# Shaping a minibinder around a helical glycine

A glycine in a surface helix leaves a gap among the valine, isoleucine and leucine side chains around it. It marks the binding site on our target, a cyclic-phosphate processing receiver domain-containing protein from Mycobacteriales.

Target sequence: MKLFVDDERPAPPGWTLVKTAAAALAVMNGIRLSGTVLDTLSLDHDLGTSIATYEDETTRPIMMWMCEHDWWPHQLYVHTANPWGQDWLVGMARRYAPAGTLRGYGSNFWGTCTVDDIERHSA

Starting binder, 63 residues: MSKREVAKELIELFEQGPAEEFEKVFKAFRKRYPDQFSEEEFKYLEKLAEVLKEQRKEEEENQ

Folding the sequences together gives this model.
Amino acid sequence: MKLFVDDERPAPPGWTLVKTAAAALAVMNGIRLSGTVLDTLSLDHDLGTSIATYEDETTRPIMMWMCEHDWWPHQLYVHTANPWGQDWLVGMARRYAPAGTLRGYGSNFWGTCTVDDIERHSA
Amino acid sequence: MSKREVAKELIELFEQGPAEEFEKVFKAFRKRYPDQFSEEEFKYLEKLAEVLKEQRKEEEENQ
Repeated sequence: MKLFVDDERPAPPGWTLVKTAAAALAVMNGIRLSGTVLDTLSLDHDLGTSIATYEDETTRPIMMWMCEHDWWPHQLYVHTANPWGQDWLVGMARRYAPAGTLRGYGSNFWGTCTVDDIERHSA
Repeated sequence: MSKREVAKELIELFEQGPAEEFEKVFKAFRKRYPDQFSEEEFKYLEKLAEVLKEQRKEEEENQ
């Protein structure tokens, strides 16, 4: 599965779209229960405002869940135009994800970094 | 069958079945394996299957 988490943009062809952190976590928990692997995950940062809570939602709970369970996709991307959100998500992935997990990030999906660029910038 | 193998079989059934039969398939699965998973775990598996079916429908429409 290639999972795209975004409340506004359509997923690329062949990707599965979810629009909330809760939906993403339910899917990821289901994959973990089956013992299969999430091939690719791409995270926006900002998911809009919850009608139920009136709070702004982000993908940060998804990142925290991955860190807490030490459970990662084979490939991780961050596709956000929010530089603050990008820095946070990328920083968490660089610190806690296995080497080679983070594949790219930027406002244009996969257009800003290569695996080699990521590895050279990761200490 | 292990818990993991049972979960994988369910997901495969959801991927292959028509979307209109989703609740029927899931209800039959819960009846067959009533103590295999918690209520929360059943909710996760149900959501995963819903998402997989939607992806499959979109892929078929793009052919």

The binder's third helix lays Leu48 against that glycine, the target's Gly30, while its first helix meets target residues Ser34 to Thr36. Every structure here is predicted, and every verdict on binding is calculated from those structures rather than measured. Each variant is compared with the parent sequence, the best binder up to that point.

## The end of the target helix and its central face

Arg4Gln with Ile11Leu is predicted to improve binding. Binder Gln4 keeps the arginine's contacts with target Ser34 and Gly35, while Leu11 settles against Ser34, which the isoleucine only grazed. A closer fit at the helix end may explain the gain, though either mutation could be responsible. Both enter the parent sequence.

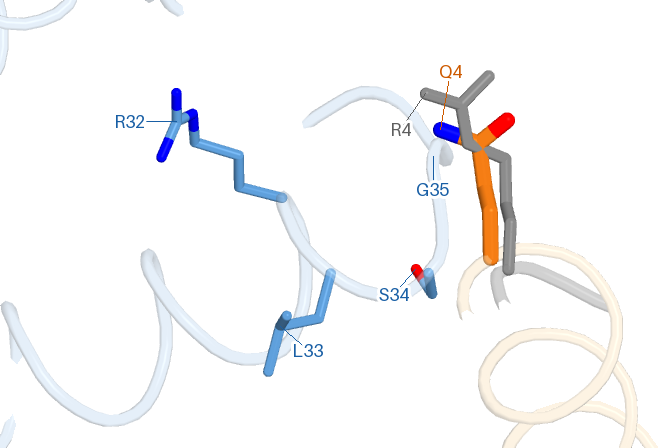
Arg4Gln beside target Leu33, Ser34 and Gly35, with the old side chain gray, the new one orange and target residues blue. These views use one predicted model apiece and draw its polar contacts as dashes; a bond that most other predictions lack is treated as absent in the text.

Ala7Ile, Leu45Arg and Leu48Ala together are strongly disfavored by the calculation, which finds no reliable placement for the binder. In the parent, Ala7 meets target Ser34, Leu45 meets Leu33, and Leu48 covers Val27, Gly30 and Ile31. Added bulk, a charge beside a leucine and lost hydrophobic cover could each contribute.

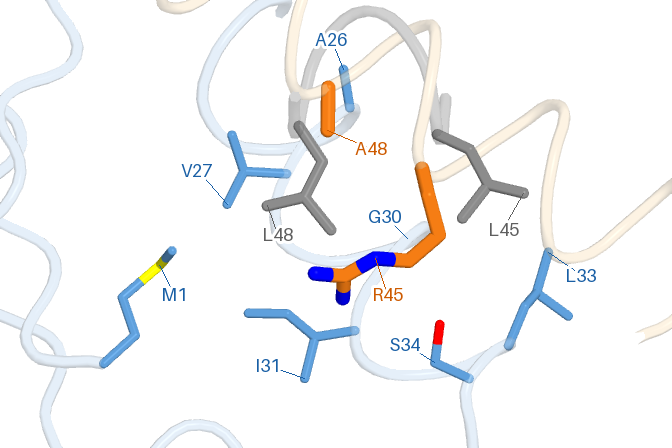
Leu48Ala and Leu45Arg with target Val27, Gly30, Ile31 and Leu33.

Lys8Leu with Leu11Asn is predicted to be highly deleterious. The original residues rest on target Thr36 and Ser34, respectively, but the variant's contacts are uncertain. Asparagine is polar and a poor helix former, so it might unsettle the binder's first helix.

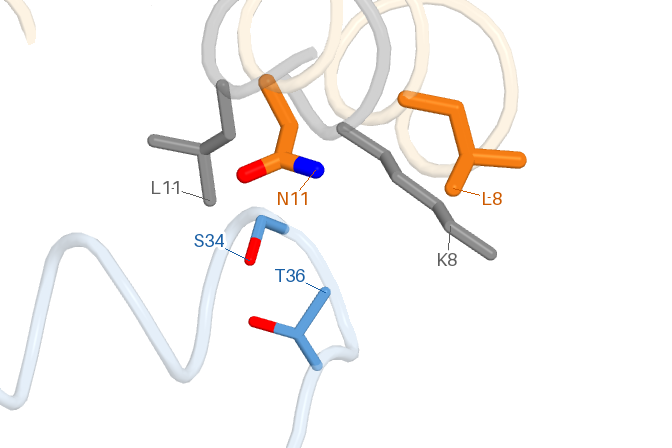
Leu11Asn and Lys8Leu, overlaid on the parent's pose, near target Ser34 and Thr36.

Tyr44Asp with Leu48Met is predicted to be neutral, and the parent sequence stays. Binder Tyr44 lies across target Ala26, Asn29 and Leu33; aspartate keeps Ala26 and hydrogen-bonds to Asn29, while binder Ala7 picks up Leu33. Met48 holds target Val27 and Gly30 but gives up Ile31. Gains and losses may cancel.

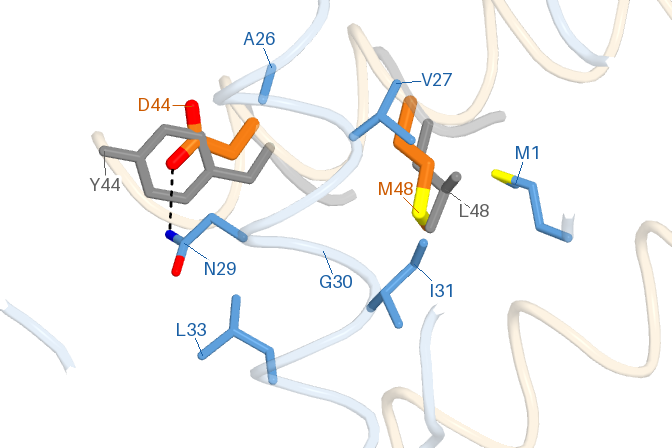
Leu48Met and Tyr44Asp facing target Ala26, Val27, Asn29 and Gly30.

## The rim and the neighboring strand

Lys8Met plus Leu52Glu is much less likely to bind, by the model, and yields no dependable complex. The parent's Lys8 touches target Thr36, and its Leu52 touches Met1. A carboxylate would probably suit that methionine poorly, although losing the lysine may also matter.

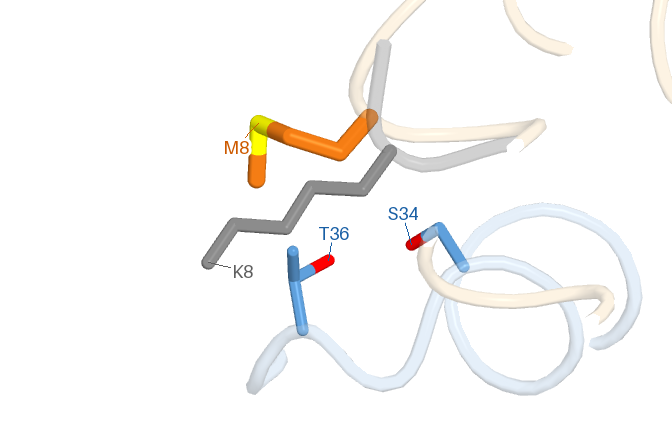
Lys8Met, overlaid on the parent's pose, beside target Ser34 and Thr36.

Glu41His with Leu52Ile is predicted to impair binding severely. Binder Glu41 normally leans on target Leu33 and Leu52 on Met1, but neither replacement can be located with confidence. Even leucine to isoleucine can matter, since it moves a branch next to the helix backbone, though the histidine could equally be at fault.

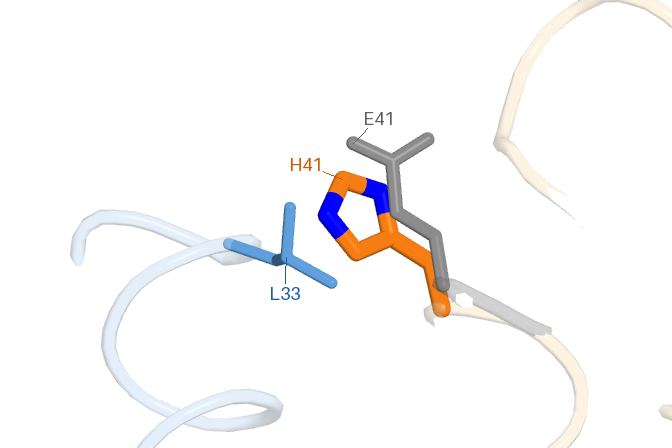
Glu41His, overlaid on the parent's pose, next to target Leu33.

Glu41Asp with Gln55Ser is heavily disfavored by the calculation. Binder Asp41 still reaches target Leu33, but Ser55 only brushes Trp15 and Thr16, losing glutamine's hydrogen bond to Thr16. Binder Leu11 also leaves target Ser34 as Ala7 gains Leu33. Serine seems too short to bridge to the target strand.

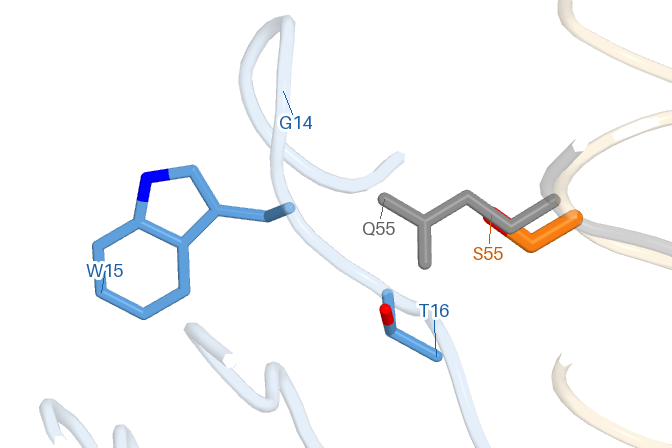
Gln55Ser opposite target Gly14, Trp15 and Thr16.

Leu48Ile with Val51Phe makes the design far less likely to bind, by the model, leaving its placement unresolved. In the parent, Leu48 sits over target Gly30 and Val51 fits against Val18 and Val27. This patch may lack room for a differently branched side chain or an aromatic ring.

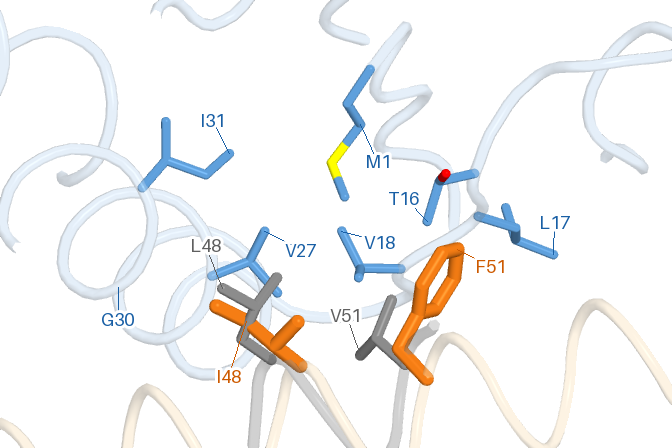
Val51Phe and Leu48Ile, overlaid on the parent's pose, with target Val18, Val27, Gly30 and Ile31.

## Along the target helix

Leu45Lys with Lys47Ser is predicted to be strongly deleterious. Binder Leu45 contacts target Leu33 and Lys47 lies along Ala23 and Ala26, whereas the variant has no trustworthy arrangement. Both positively charged replacements at position 45 accompany large losses, suggesting a preference for a nonpolar residue, though neither is tested alone.

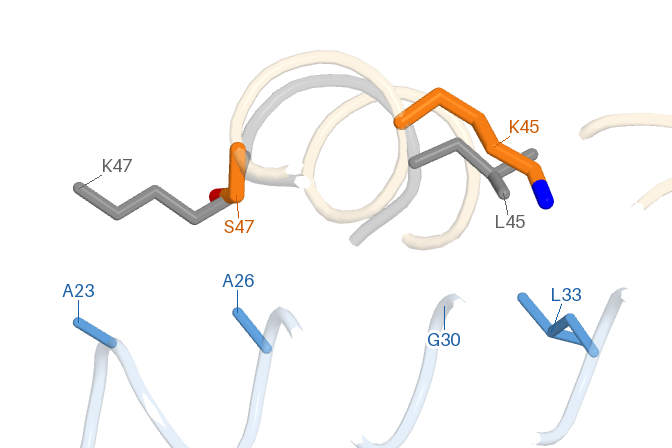
Leu45Lys and Lys47Ser, overlaid on the parent's pose, near target Ala23, Ala26 and Leu33.

Lys47Asn with Leu48Met is sharply disfavored by the calculation. Binder Asn47 loses target Ala23 and scarcely reaches Ala26, while Met48 again keeps Val27 and Gly30. Because methionine appeared in a neutral variant, suspicion falls on asparagine, which lacks lysine's long hydrocarbon stem for covering alanines.

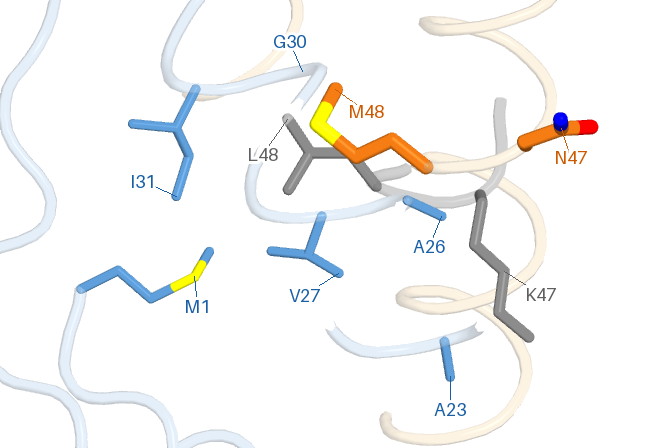
Leu48Met and Lys47Asn with target Ala23, Ala26, Val27 and Gly30.

Tyr44Ser with Leu48Met is predicted to impair binding greatly. Binder Ser44 merely skims the helix that tyrosine covered, and the binder shifts. Its Gln4 and Leu11 leave target Ser34 and its Leu45 leaves Leu33, although new contacts form elsewhere. Only position 44 separates this variant from the neutral Tyr44Asp pair, so aspartate outperforms serine here, perhaps through its hydrogen bond to target Asn29.

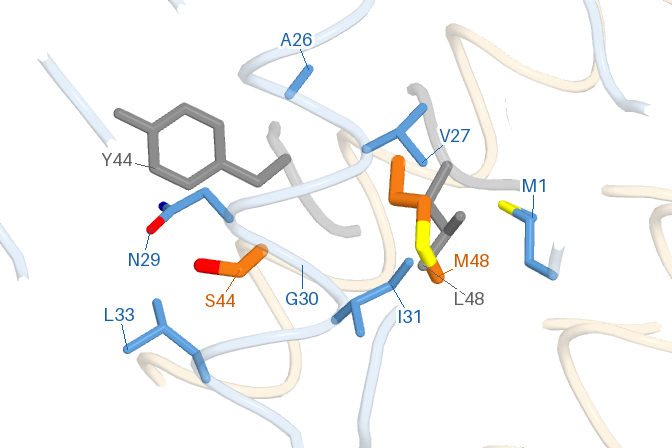
Leu48Met and Tyr44Ser with target Ala26, Asn29, Gly30 and Leu33.

Lys3His with Lys47Arg is less likely to bind, by the model. The binder adopts a different pose: where its Lys3 grazed target Leu33, His3 presses against Gly30, Ile31 and Ser34, while Arg47 retains only a glancing contact with Ala26. New contacts need not mean a better interface, and neither mutation is kept.

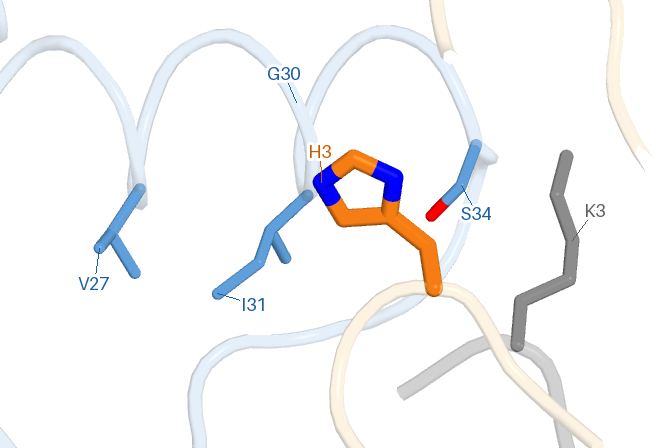
Lys3His, with the parent overlaid on the new pose, near target Gly30, Ile31 and Ser34.

## The central face and the binder's scaffold

Gly17Ala, Phe29Met and Lys47Ile together are predicted to be beneficial. Binder positions 17 and 29 have no consistent target contact before or after, so any effect from them is presumably indirect. Ile47 gives up target Ala23 but offers Ala26 a fully nonpolar partner. Binder Ala7 gains target Leu33 and Gln55 adds a hydrogen bond to the Trp15 backbone, while Leu11 loses Ser34 and Tyr44 loses Leu33. The credit cannot be divided, and all three mutations join the parent sequence.

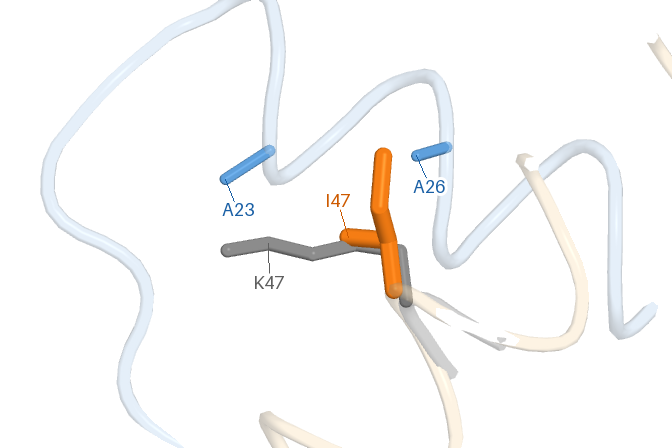
Lys47Ile beside target Ala23 and Ala26.

Ala28Asp with Leu48Met is favored by the calculation, and both are carried forward. Binder position 28 makes no lasting target contact, and Met48 touches target Val27 and Gly30 just as leucine does in this parent. The contacts do not explain the gain.

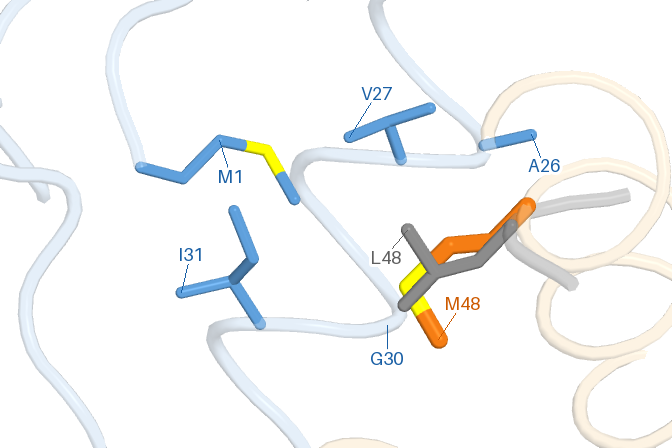
Leu48Met over target Val27, Gly30 and Ile31.

## The polar contacts on either side

Ala7Thr, Tyr44Leu and Gln55Asp together are predicted to be very deleterious. Binder Thr7 preserves alanine's contacts, but Leu44 loses target Ala26, and Val51 trades Val18 for Ala23. Asp55 still touches target Thr16, yet exchanges the hydrogen bonds to Trp15 and Thr16 for one to the Leu17 backbone. Glutamine can both donate and accept hydrogen bonds, whereas the shorter aspartate only accepts, which may account for part of the loss.

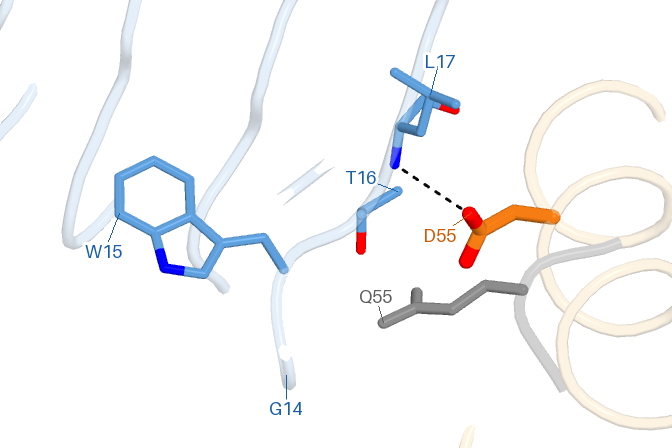
Gln55Asp alongside target Trp15, Thr16 and Leu17.

Tyr44Asp with Met48Leu is predicted to impair binding and is not adopted. Binder Asp44 again keeps target Ala26 and hydrogen-bonds to Asn29, and Leu48 matches methionine's contacts. Binder Leu11 and Leu45 even gain target Ser34 and Gly30, so the contacts offer no clear cause. Together with the earlier neutral pair, this would fit a benefit from methionine and a cost from aspartate, but that remains an inference.

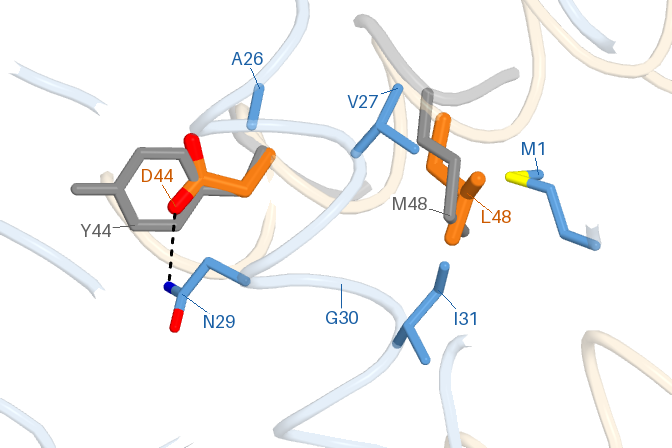
Met48Leu and Tyr44Asp facing target Ala26, Val27, Asn29 and Gly30.

## The whole interface

The best design carries Arg4Gln, Ile11Leu, Gly17Ala, Ala28Asp, Phe29Met, Lys47Ile and Leu48Met. It is predicted to bind far better than the starting design, with a confidently modelled interface.

Final sequence: MSKQEVAKELLELFEQAPAEEFEKVFKDMRKRYPDQFSEEEFKYLEIMAEVLKEQRKEEEENQ

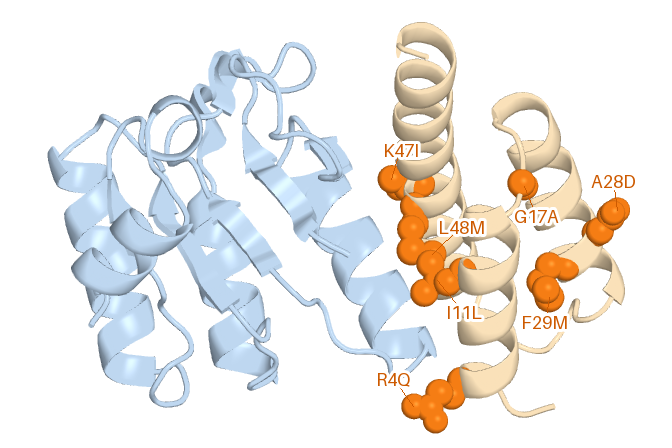
The final complex, with the target pale blue, the binder pale orange and side chains that differ from the start as orange spheres.

The predictions favor a nonpolar stripe on the binder's third helix: methionine or leucine at 48 over target Val27 and Gly30, Leu45 against Leu33, Val51 against Val18 and Val27, and Leu52 against Met1. Binder position 47 appears to need hydrocarbon for target Ala26, as isoleucine or a lysine stem provides.

Around this stripe, they favor binder Tyr44 across target Ala26 and Asn29, Glu41 beside Leu33, and a glutamine at 55 long enough to hydrogen-bond to Trp15 and Thr16. Binder Gln4, Ala7 and Lys8 cover the target from Leu33 to Thr36. Since mutations were made in groups, the warnings are tentative: avoid charge at binder positions 45 and 52, short polar residues at 11, 47 and 55, serine at 44, and added bulk at 7 and 51.